Substitutions in a minibinder against RimM

The target was the bacterial ribosome maturation factor RimM.

Target sequence: MKTKLFAIAKITKATGLKGAVGVRPLIRQFEDYVKNDLFVGFDPNLTSDVKLANKYGTEKKPQFHFEGFDSRDEAESMIGKTLFASITDKDPINLISPELIGSSVVTVSSDFVGKLVEMISLPNHEVYVISNNGKEVLIPVVPEFIHSVDIADKVISISPVEGLLD

Starting binder sequence: MSEEEKKLEIVIKLLEEMKKNAERFLKFFKRAVEEVKKGGLSFEEIERKARILLLKLETFVLQQARIAGRIEEVLQ

Predicted structure:
Amino acid sequence: MKTKLFAIAKITKATGLKGAVGVRPLIRQFEDYVKNDLFVGFDPNLTSDVKLANKYGTEKKPQFHFEGFDSRDEAESMIGKTLFASITDKDPINLISPELIGSSVVTVSSDFVGKLVEMISLPNHEVYVISNNGKEVLIPVVPEFIHSVDIADKVISISPVEGLLD
Amino acid sequence: MSEEEKKLEIVIKLLEEMKKNAERFLKFFKRAVEEVKKGGLSFEEIERKARILLLKLETFVLQQARIAGRIEEVLQ
């Protein structure tokens, strides 16, 4: 129902002759989201729609050509901008939204665990780094451990997993 | 308090955190092993427990590495 923009890559350079750009993925799930509706801008509140015409390059150095950006000057105009994908508010990618930094982390029984201060990206999942009075608790961002996330209220609820917090 | 005494106090606190993390992981590991040894679990249940154990091992290793890094910074 509701949709929002999620940053998936930075546009880093103009490549080739006719408007292609190099991109640097911001999330490991990048390839899953290039198929969504796409937008480009410096700010998620001020973007232009784009349509992906062609993909080139490798997984390590992806290159994109967007419809209507057919010259080097047009490609250069995109350097430094962010590529956003349209997602729903229920998309699992919301679990790693940068907006969650600073969120209160609680158990499902409302016991306070700490504040989310960092996320570590590993090949197959992310890890929340939670701080409480100088002590760190690390929680894998997987369905077994994460009950719910409320970005608006900045609250993360973690599931009771034996040995996780005791 | 001297600079060296302050550093020592910080390092001791960090070592205690490492110890507590290790105790917590060992407790979980022992419990998981006992549950599998008692029997009565389906293969799917054992697979799920193994996956969770690997996730906890991963986070335990990350925790200890991060604390070790903080100790190194203090000792410089």
């Amino acid at each position: 129902m509701k949709t929002k923009l999620f940053a998936i890559a930075k546009i880093t350079k103009a490549t080739g002759l006719k408007g292609a750009v190099g991109v640097r993925p911001l999330i490991r799930q990048f390839e899953d989201y290039v198929k969504n509706d796409l937008f480009v801008g410096f700010d998620p509140n001020l973007t232009s729609d784009v349509k992906l015409a062609n993909k080139y390059g490798t997984e390590k150095k992806p290159q994109f050509h967007f419809e209507g950006f057919d010259s080097r000057d047009e490609a250069e105009s995109m350097i430094g901008k962010t590529l956003f994908a349209s997602i729903t508010d229920k998309d699992p990618i919301n679990l790693i939204s940068p907006e969650l930094i600073g969120s209160s982390v609680v158990t499902v029984s409302s016991d306070f665990v700490g504040k989310l201060v960092e996320m570590i990206s590993l090949p197959n999942h992310e890890v929340y780094v939670i701080s409480n009075n100088g002590k760190e608790v690390l929680i894998p961002v997987v369905p077994e451990f994460i009950h719910s996330v409320d970005i608006a209220d900045k609250v993360i609820s973690i599931s009771p997993v034996e040995g996780l917090l005791d | 308090m001297s600079e060296e005494e302050k550093k020592l106090e910080i390092v001791i606190k960090l070592l205690e955190e490492m110890k507590k993390n290790a105790e917590r992981f060992l407790k979980f590991f022992k419990r998981a092993v006992e549950e599998v040894k008692k029997g009565g679990l389906s293969f799917e249940e054992i697979e799920r427990k193994a996956r969770i154990l690997l996730l906890k091992l991963e986070t335990f290793v990350l925790q200890q590495a991060r604390i070790a890094g903080r100790i190194e910074e203090v000792l410089q």

Every structure and binding outcome described here was predicted by computation rather than measured.

Round 1. The starting design, the first baseline, received K27→S in helix 1 and L62→M, R66→Y and R70→K in helix 2. Binder R66 had formed salt bridges with target E118 and E136 and rested on V129, while L62 lay against target V127 and L138. R70 only grazed target G134, and K27 had no regular partner. The substitutions rendered the binder far less potent in predicted binding and were dropped. No reliable bound arrangement emerged. Losing the arginine's salt bridges was a plausible cause, though the four changes could not be separated.

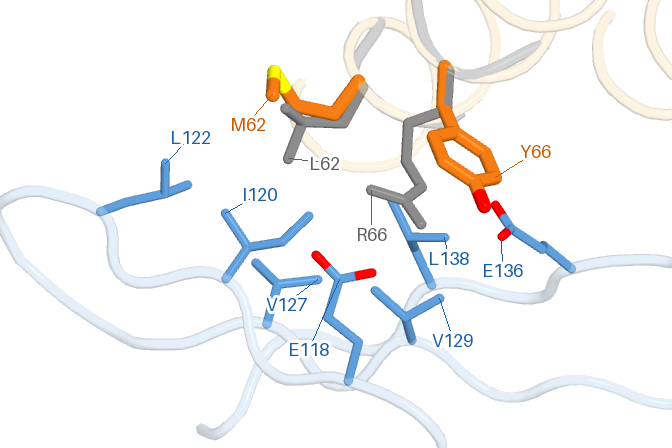
R66→Y and L62→M, overlaid on the earlier design's pose near target E118, V127, E136 and L138, with old side chains gray, new ones orange and target residues blue. Each close-up shows one of several predicted models, with close polar atoms joined by dashes; the text counts only contacts that most of the models share.

Round 2. R24→K replaced a helix 1 arginine that lay against target D166 and hydrogen-bonded to its backbone. With this substitution, the complex was predicted to be about as stable as before, and the baseline stood. Lysine kept the contact without the hydrogen bond, suggesting that this bond contributed little.

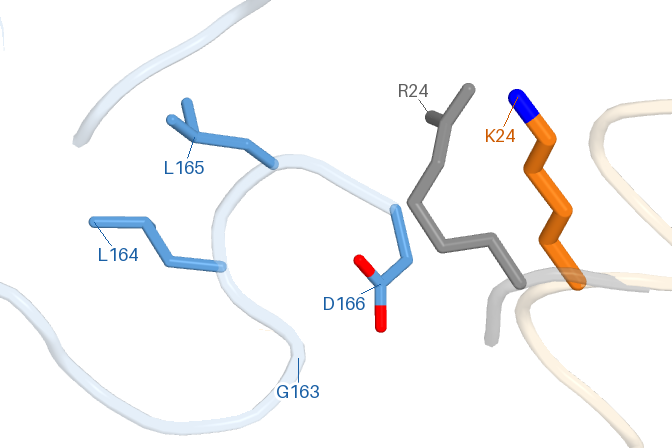
R24→K beside target G163, L164, L165 and D166.

Round 3. E17→R in helix 1 accompanied R51→A, E58→Q and L62→M in helix 2. Binder E17 had brushed target K135 and E136, and R51 had paired with target E144. E58 touched target L122 and hydrogen-bonded to H125, while L62 covered target V127 and L138. Once these changes were made, the binder was expected to bind far more loosely, so none was kept. The variant could not be placed on the target with confidence. L62→M was shared with round 1, but it was never tested alone.

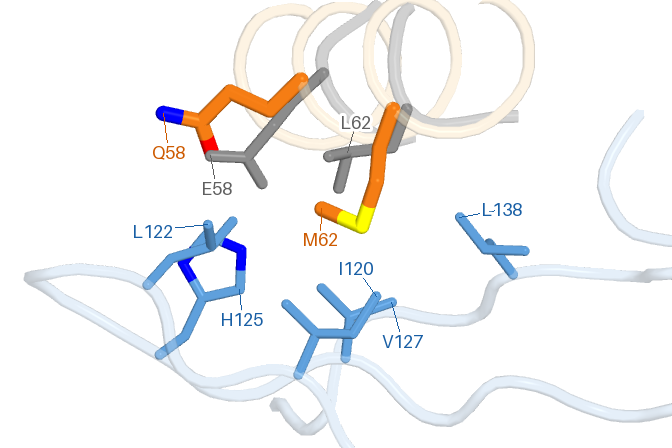
L62→M and E58→Q near target L122, H125, V127 and L138.

Round 4. R24→K, K27→E and F28→Y in helix 1 were combined with I46→V in helix 2. Binder R24 had contacted target D166 and F28 had leaned on target E162, whereas K27 and I46 had no lasting contacts. The variant showed essentially unchanged predicted binding and was not carried forward. K24 and Y28 touched the same target residues as their predecessors, and E27 and V46 stayed unengaged, which probably explained the tolerance.

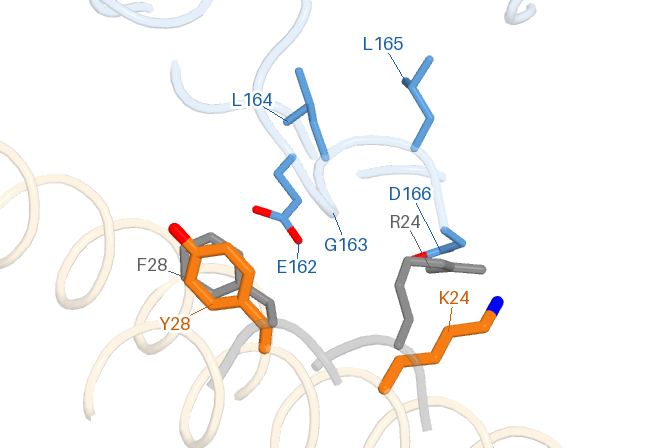
R24→K and F28→Y along the target loop from E162 to D166.

Round 5. K20→E and R24→N both altered helix 1. Binder K20 had sat near target K135, putting two positive charges together, and R24 had hydrogen-bonded to the backbone of target D166. With this pair, predicted binding improved, and the variant became the baseline. E20 formed a salt bridge with target K135, while N24 still touched target D166. Turning repulsion into attraction was the likeliest explanation, although neither substitution was tried alone.

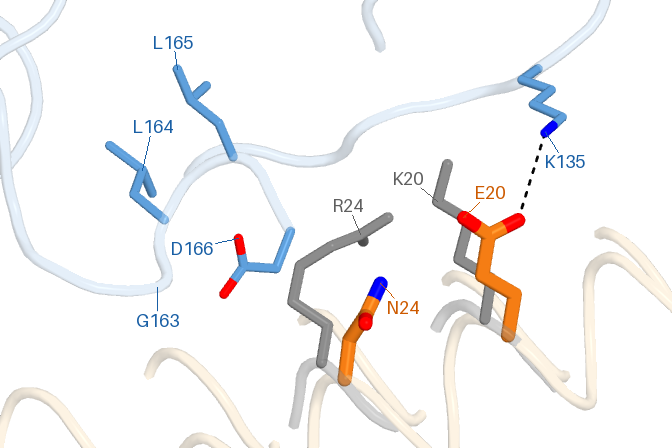
R24→N and K20→E with target K135 and D166.

Round 6. E17→D in helix 1 came with L55→Y, K56→Y and A65→K in helix 2. Binder E17 had rested on target K135, and L55 on target P140 and F145. K56 hydrogen-bonded to the backbone of target G163, and A65 had no consistent partner. For this variant, predicted affinity rose sharply relative to the baseline, and all four substitutions were carried forward. Y55 lay against target N124, H125 and V142, with a backbone hydrogen bond to H125. Y56 kept the bond to target G163 while covering P140, F145 and L164. D17 only skimmed target K135, and K65 remained unengaged. Elsewhere, binder K27 gained a salt bridge to target D166, and F28 reached target F145 and V161. The tyrosines probably helped by burying more surface, though their individual shares were unknown.

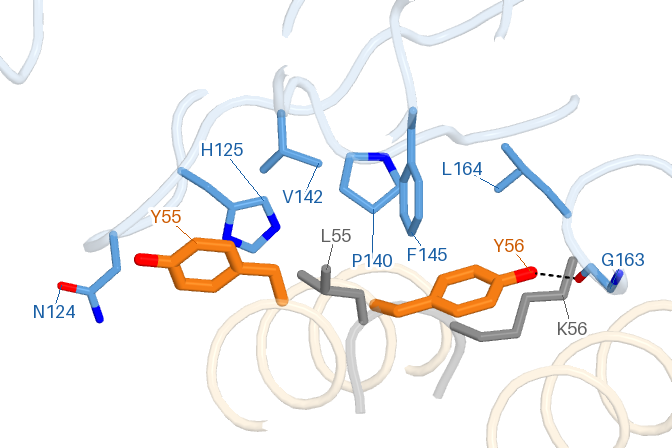
L55→Y and K56→Y among target N124, H125, P140, V142, F145, G163 and L164.

Round 7. K27→E reversed the charge of a helix 1 lysine that now lay along target E162 and G163 and paired with D166. It rendered the binder less potent in predicted binding and was discarded. E27 scarcely reached target G163, binder N24 lost target D166, and Y56 lost its hydrogen bond. The acidic loop probably repelled the glutamate. The same substitution may have been tolerated in round 4 because K27 then had no salt bridge to lose.

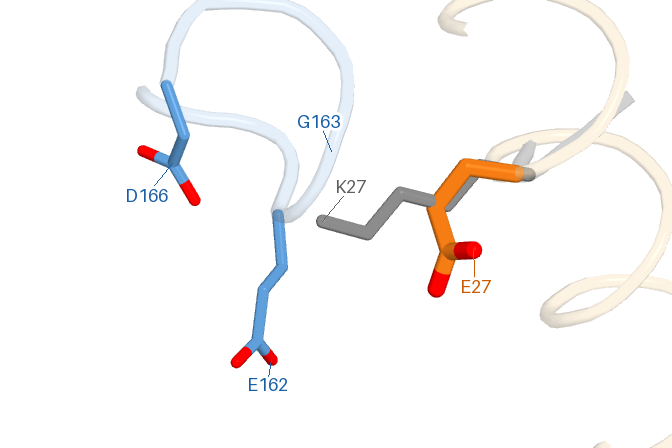
K27→E near target E162, G163 and D166.

Round 8. R48→L and R66→H removed two helix 2 arginines. R48 had formed a salt bridge with target E144, and R66 with target E118 and E136. With both replaced, the complex was predicted to be far less stable, and the baseline was retained. No dependable pose was found. Neither leucine nor a mostly neutral histidine supplies arginine's charge, so lost ion pairs at either or both sites were the likely cause.

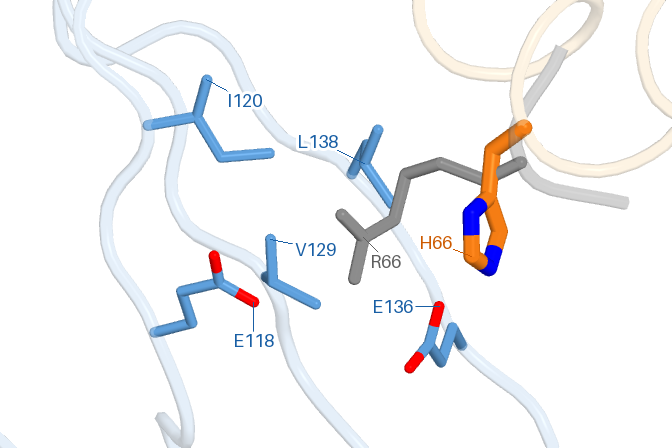
R66→H near target E118, V129 and E136.

Round 9. Y56→I and T59→L changed the middle of helix 2. Y56 had covered target P140, F145 and L164 and bonded to the G163 backbone. T59 had hydrogen-bonded to target H125 amid V127, L138, I139 and P140. Once both were replaced, the modelled binder held the target far more loosely, and the pair was rejected. I56 reached only target F145, and L59 lost target H125 and I139. The salt bridges of binder E20 and K27 also disappeared. Neither new side chain could hydrogen-bond, suggesting that hydrophobicity alone was insufficient at one or both positions.

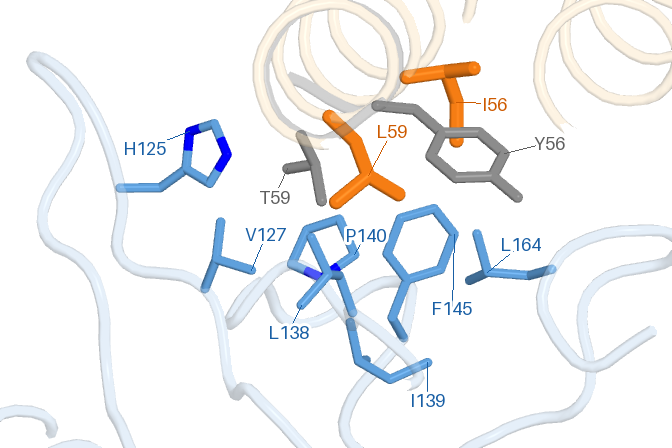
T59→L and Y56→I with target H125, L138, I139, P140, F145 and L164.

Round 10. D17→I and F28→W in helix 1 joined L62→Y and Q63→V in helix 2. Binder D17 had grazed target K135, and F28 had met target F145, V161 and G163. L62 nestled against target I120, L122 and L138, while Q63 touched target L138 and bonded to the E136 backbone. The variant showed greatly reduced predicted binding and was set aside. Its placement was too uncertain to reveal contacts. Larger rings at 28 or 62 might have crowded the interface, but no single cause could be assigned.

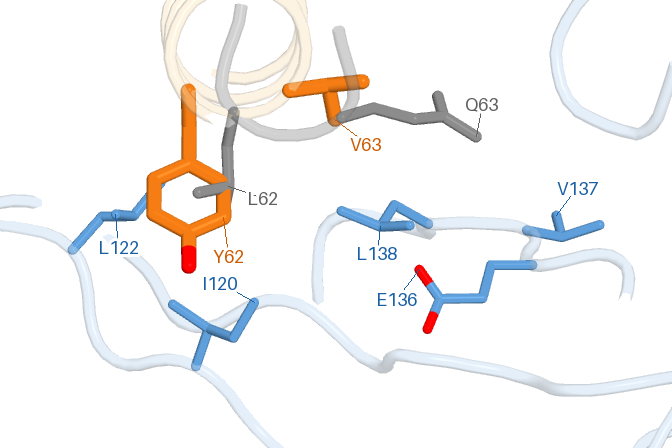
L62→Y and Q63→V near target I120, L122, E136 and L138.

Round 11. Q63→I replaced the helix 2 glutamine that touched target L138 and hydrogen-bonded to the E136 backbone. In this case predicted binding was essentially unaffected, and the baseline kept Q63. Isoleucine preserved the contact with target L138, so the hydrogen bond appeared dispensable.

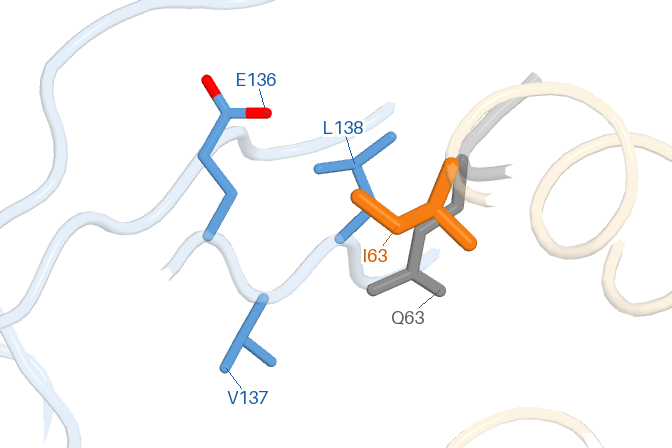
Q63→I beside target E136, V137 and L138.

Round 12. F28→Y added a hydroxyl to the helix 1 ring resting on target F145, V161 and G163. For this variant, computed affinity rose, making it the new baseline. Y28 touched the same residues without a new hydrogen bond, and binder I52 lost contact with target V142, so the contacts did not explain the gain. Round 4 had included this substitution with no net benefit, but among other changes and when the ring lay against target E162.

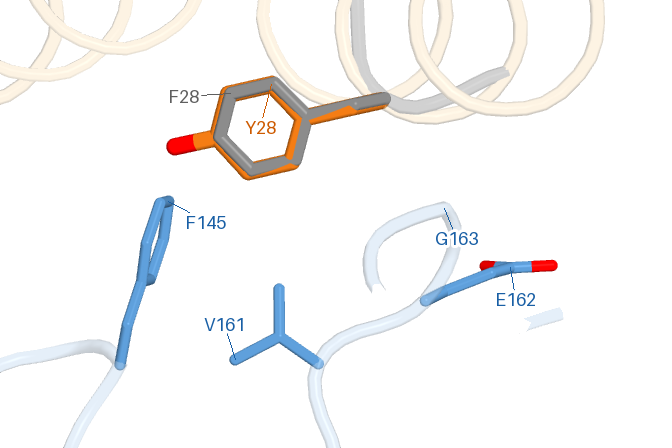
F28→Y with target F145, V161, E162 and G163.

Round 13. K19→E in helix 1 and L54→M in helix 2 changed residues with no persistent target contact. They rendered the binder less potent in predicted binding and were not kept. Neither new residue engaged the target, although binder I52 regained target V142. The contacts left the decline unexplained; an effect on the binder's own packing or overall charge was possible.

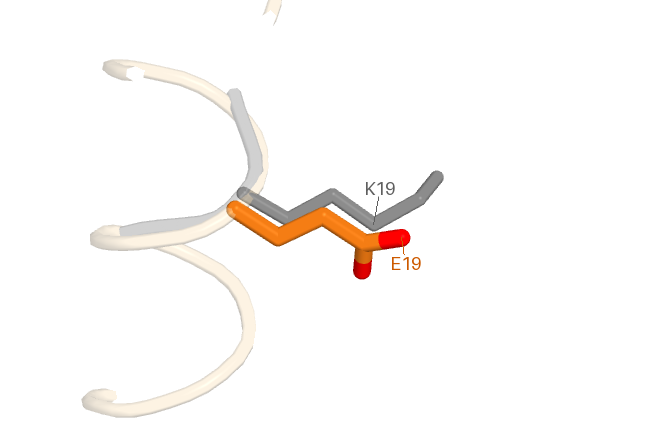
K19→E, with no target residue near enough to be drawn.

Round 14. Y56→W enlarged the helix 2 ring that covered target P140, F145 and L164 and bonded to the G163 backbone. With tryptophan there, the complex was predicted to be far less stable, so tyrosine stayed. W56 kept the hydrophobic partners and added target I139, but lost the hydrogen bond. Binder K27 and Y28 also lost target G163, and N24 lost target D166. The bulkier ring probably disturbed the fit of that target loop against helix 1.

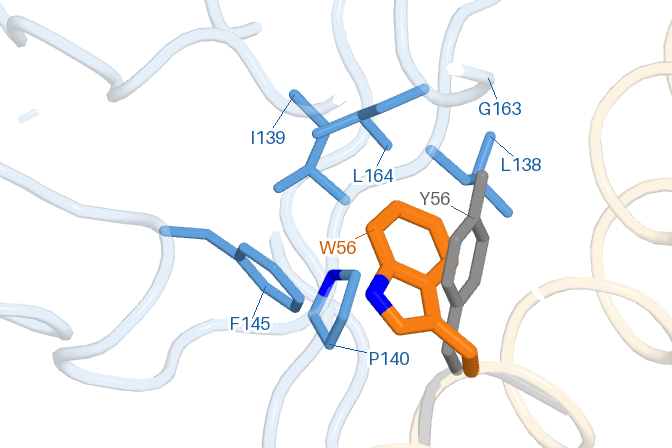
Y56→W among target I139, P140, F145, G163 and L164.

Round 15. Q63→H changed a helix 2 residue that by now touched only target L138. Once histidine was in place, the binder was expected to bind much as before, and the baseline was unchanged. H63 also rested on target L138. Together with round 11, this suggested that quite different side chains could supply that contact.

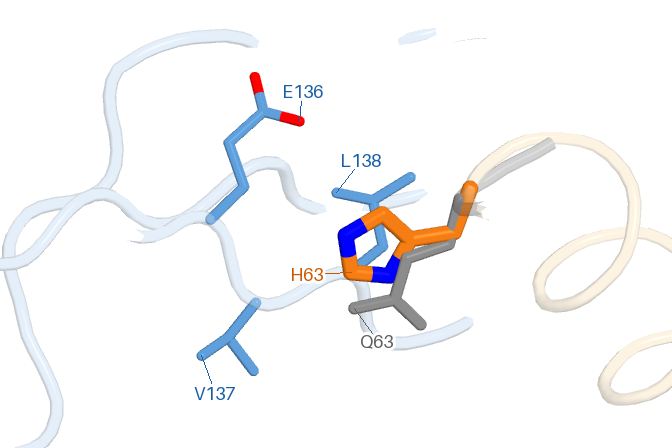
Q63→H beside target E136, V137 and L138.

Round 16. K27→R and Y28→E in helix 1 were combined with R48→K and R70→Q in helix 2. Binder K27 had touched target E162 and G163 and paired with D166, and Y28 had covered target F145, V161 and G163. R48 paired with target E144, and R70 bonded to the backbone of target G134. The variant showed much weaker predicted binding and was dropped. K48 kept its salt bridge, but R27 disengaged and Q70 merely brushed target E136. E28 touched target V161 and bonded to the E162 backbone but lost F145, while binder Y56 lost its G163 bond and L164 contact. Trading a ring for a charge beside hydrophobic residues was one plausible contributor.

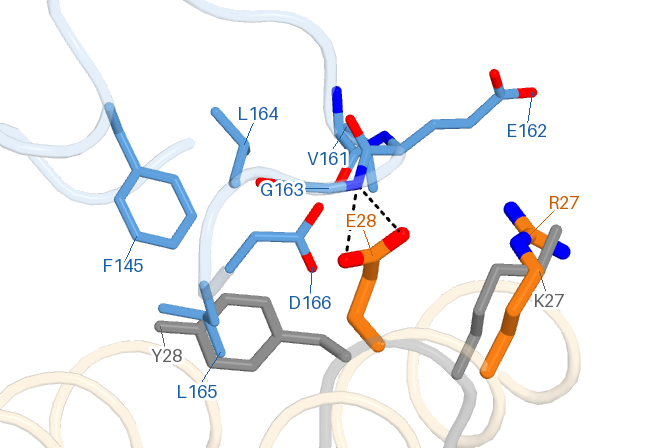
Y28→E and K27→R near target F145 and the loop from V161 to D166.

The best design overall came from round 12 and was predicted to bind far better than the start. It carried E17→D, K20→E, R24→N, F28→Y, L55→Y, K56→Y and A65→K.

Final binder sequence: MSEEEKKLEIVIKLLEDMKENAENFLKYFKRAVEEVKKGGLSFEEIERKARILLYYLETFVLQQKRIAGRIEEVLQ

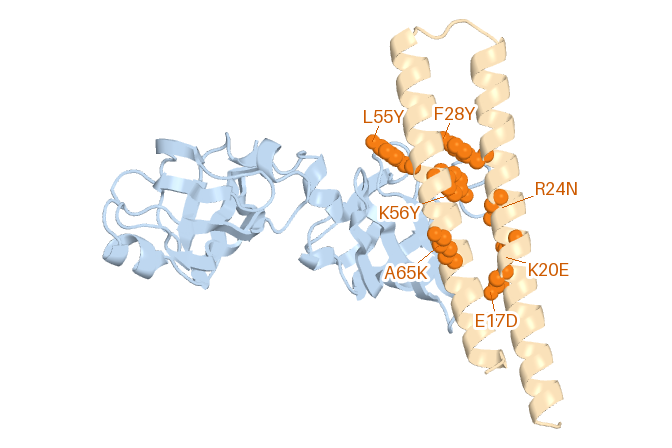
The whole final complex, with the target pale blue, the binder pale orange and side chains that differ from the start as orange spheres.

The predictions favored a binder whose central residues combined packing with hydrogen bonding: Y55 against target H125 and V142, Y56 across target P140, F145 and L164 with a bond to G163, and the small, polar T59 beside target H125. Around these, they favored tyrosine at 28 against target F145 and V161, and the best design retained leucine at 62 against target I120, L122 and L138. They also favored complementary charges: an acid at 20 for target K135, and bases at 27 for target D166, at 48 for target E144 and at 66 for target E118 and E136. Binder positions 24 and 63 were more permissive.

The clearest things to avoid were tryptophan at 56 and, once position 27 engaged the acidic loop, glutamate there, since each lowered predicted binding on its own. Removing the arginines at 48 and 66, making 56 and 59 aliphatic, replacing L62, or putting tryptophan or glutamate at 28 also looked unfavorable, though that evidence came only from combined substitutions.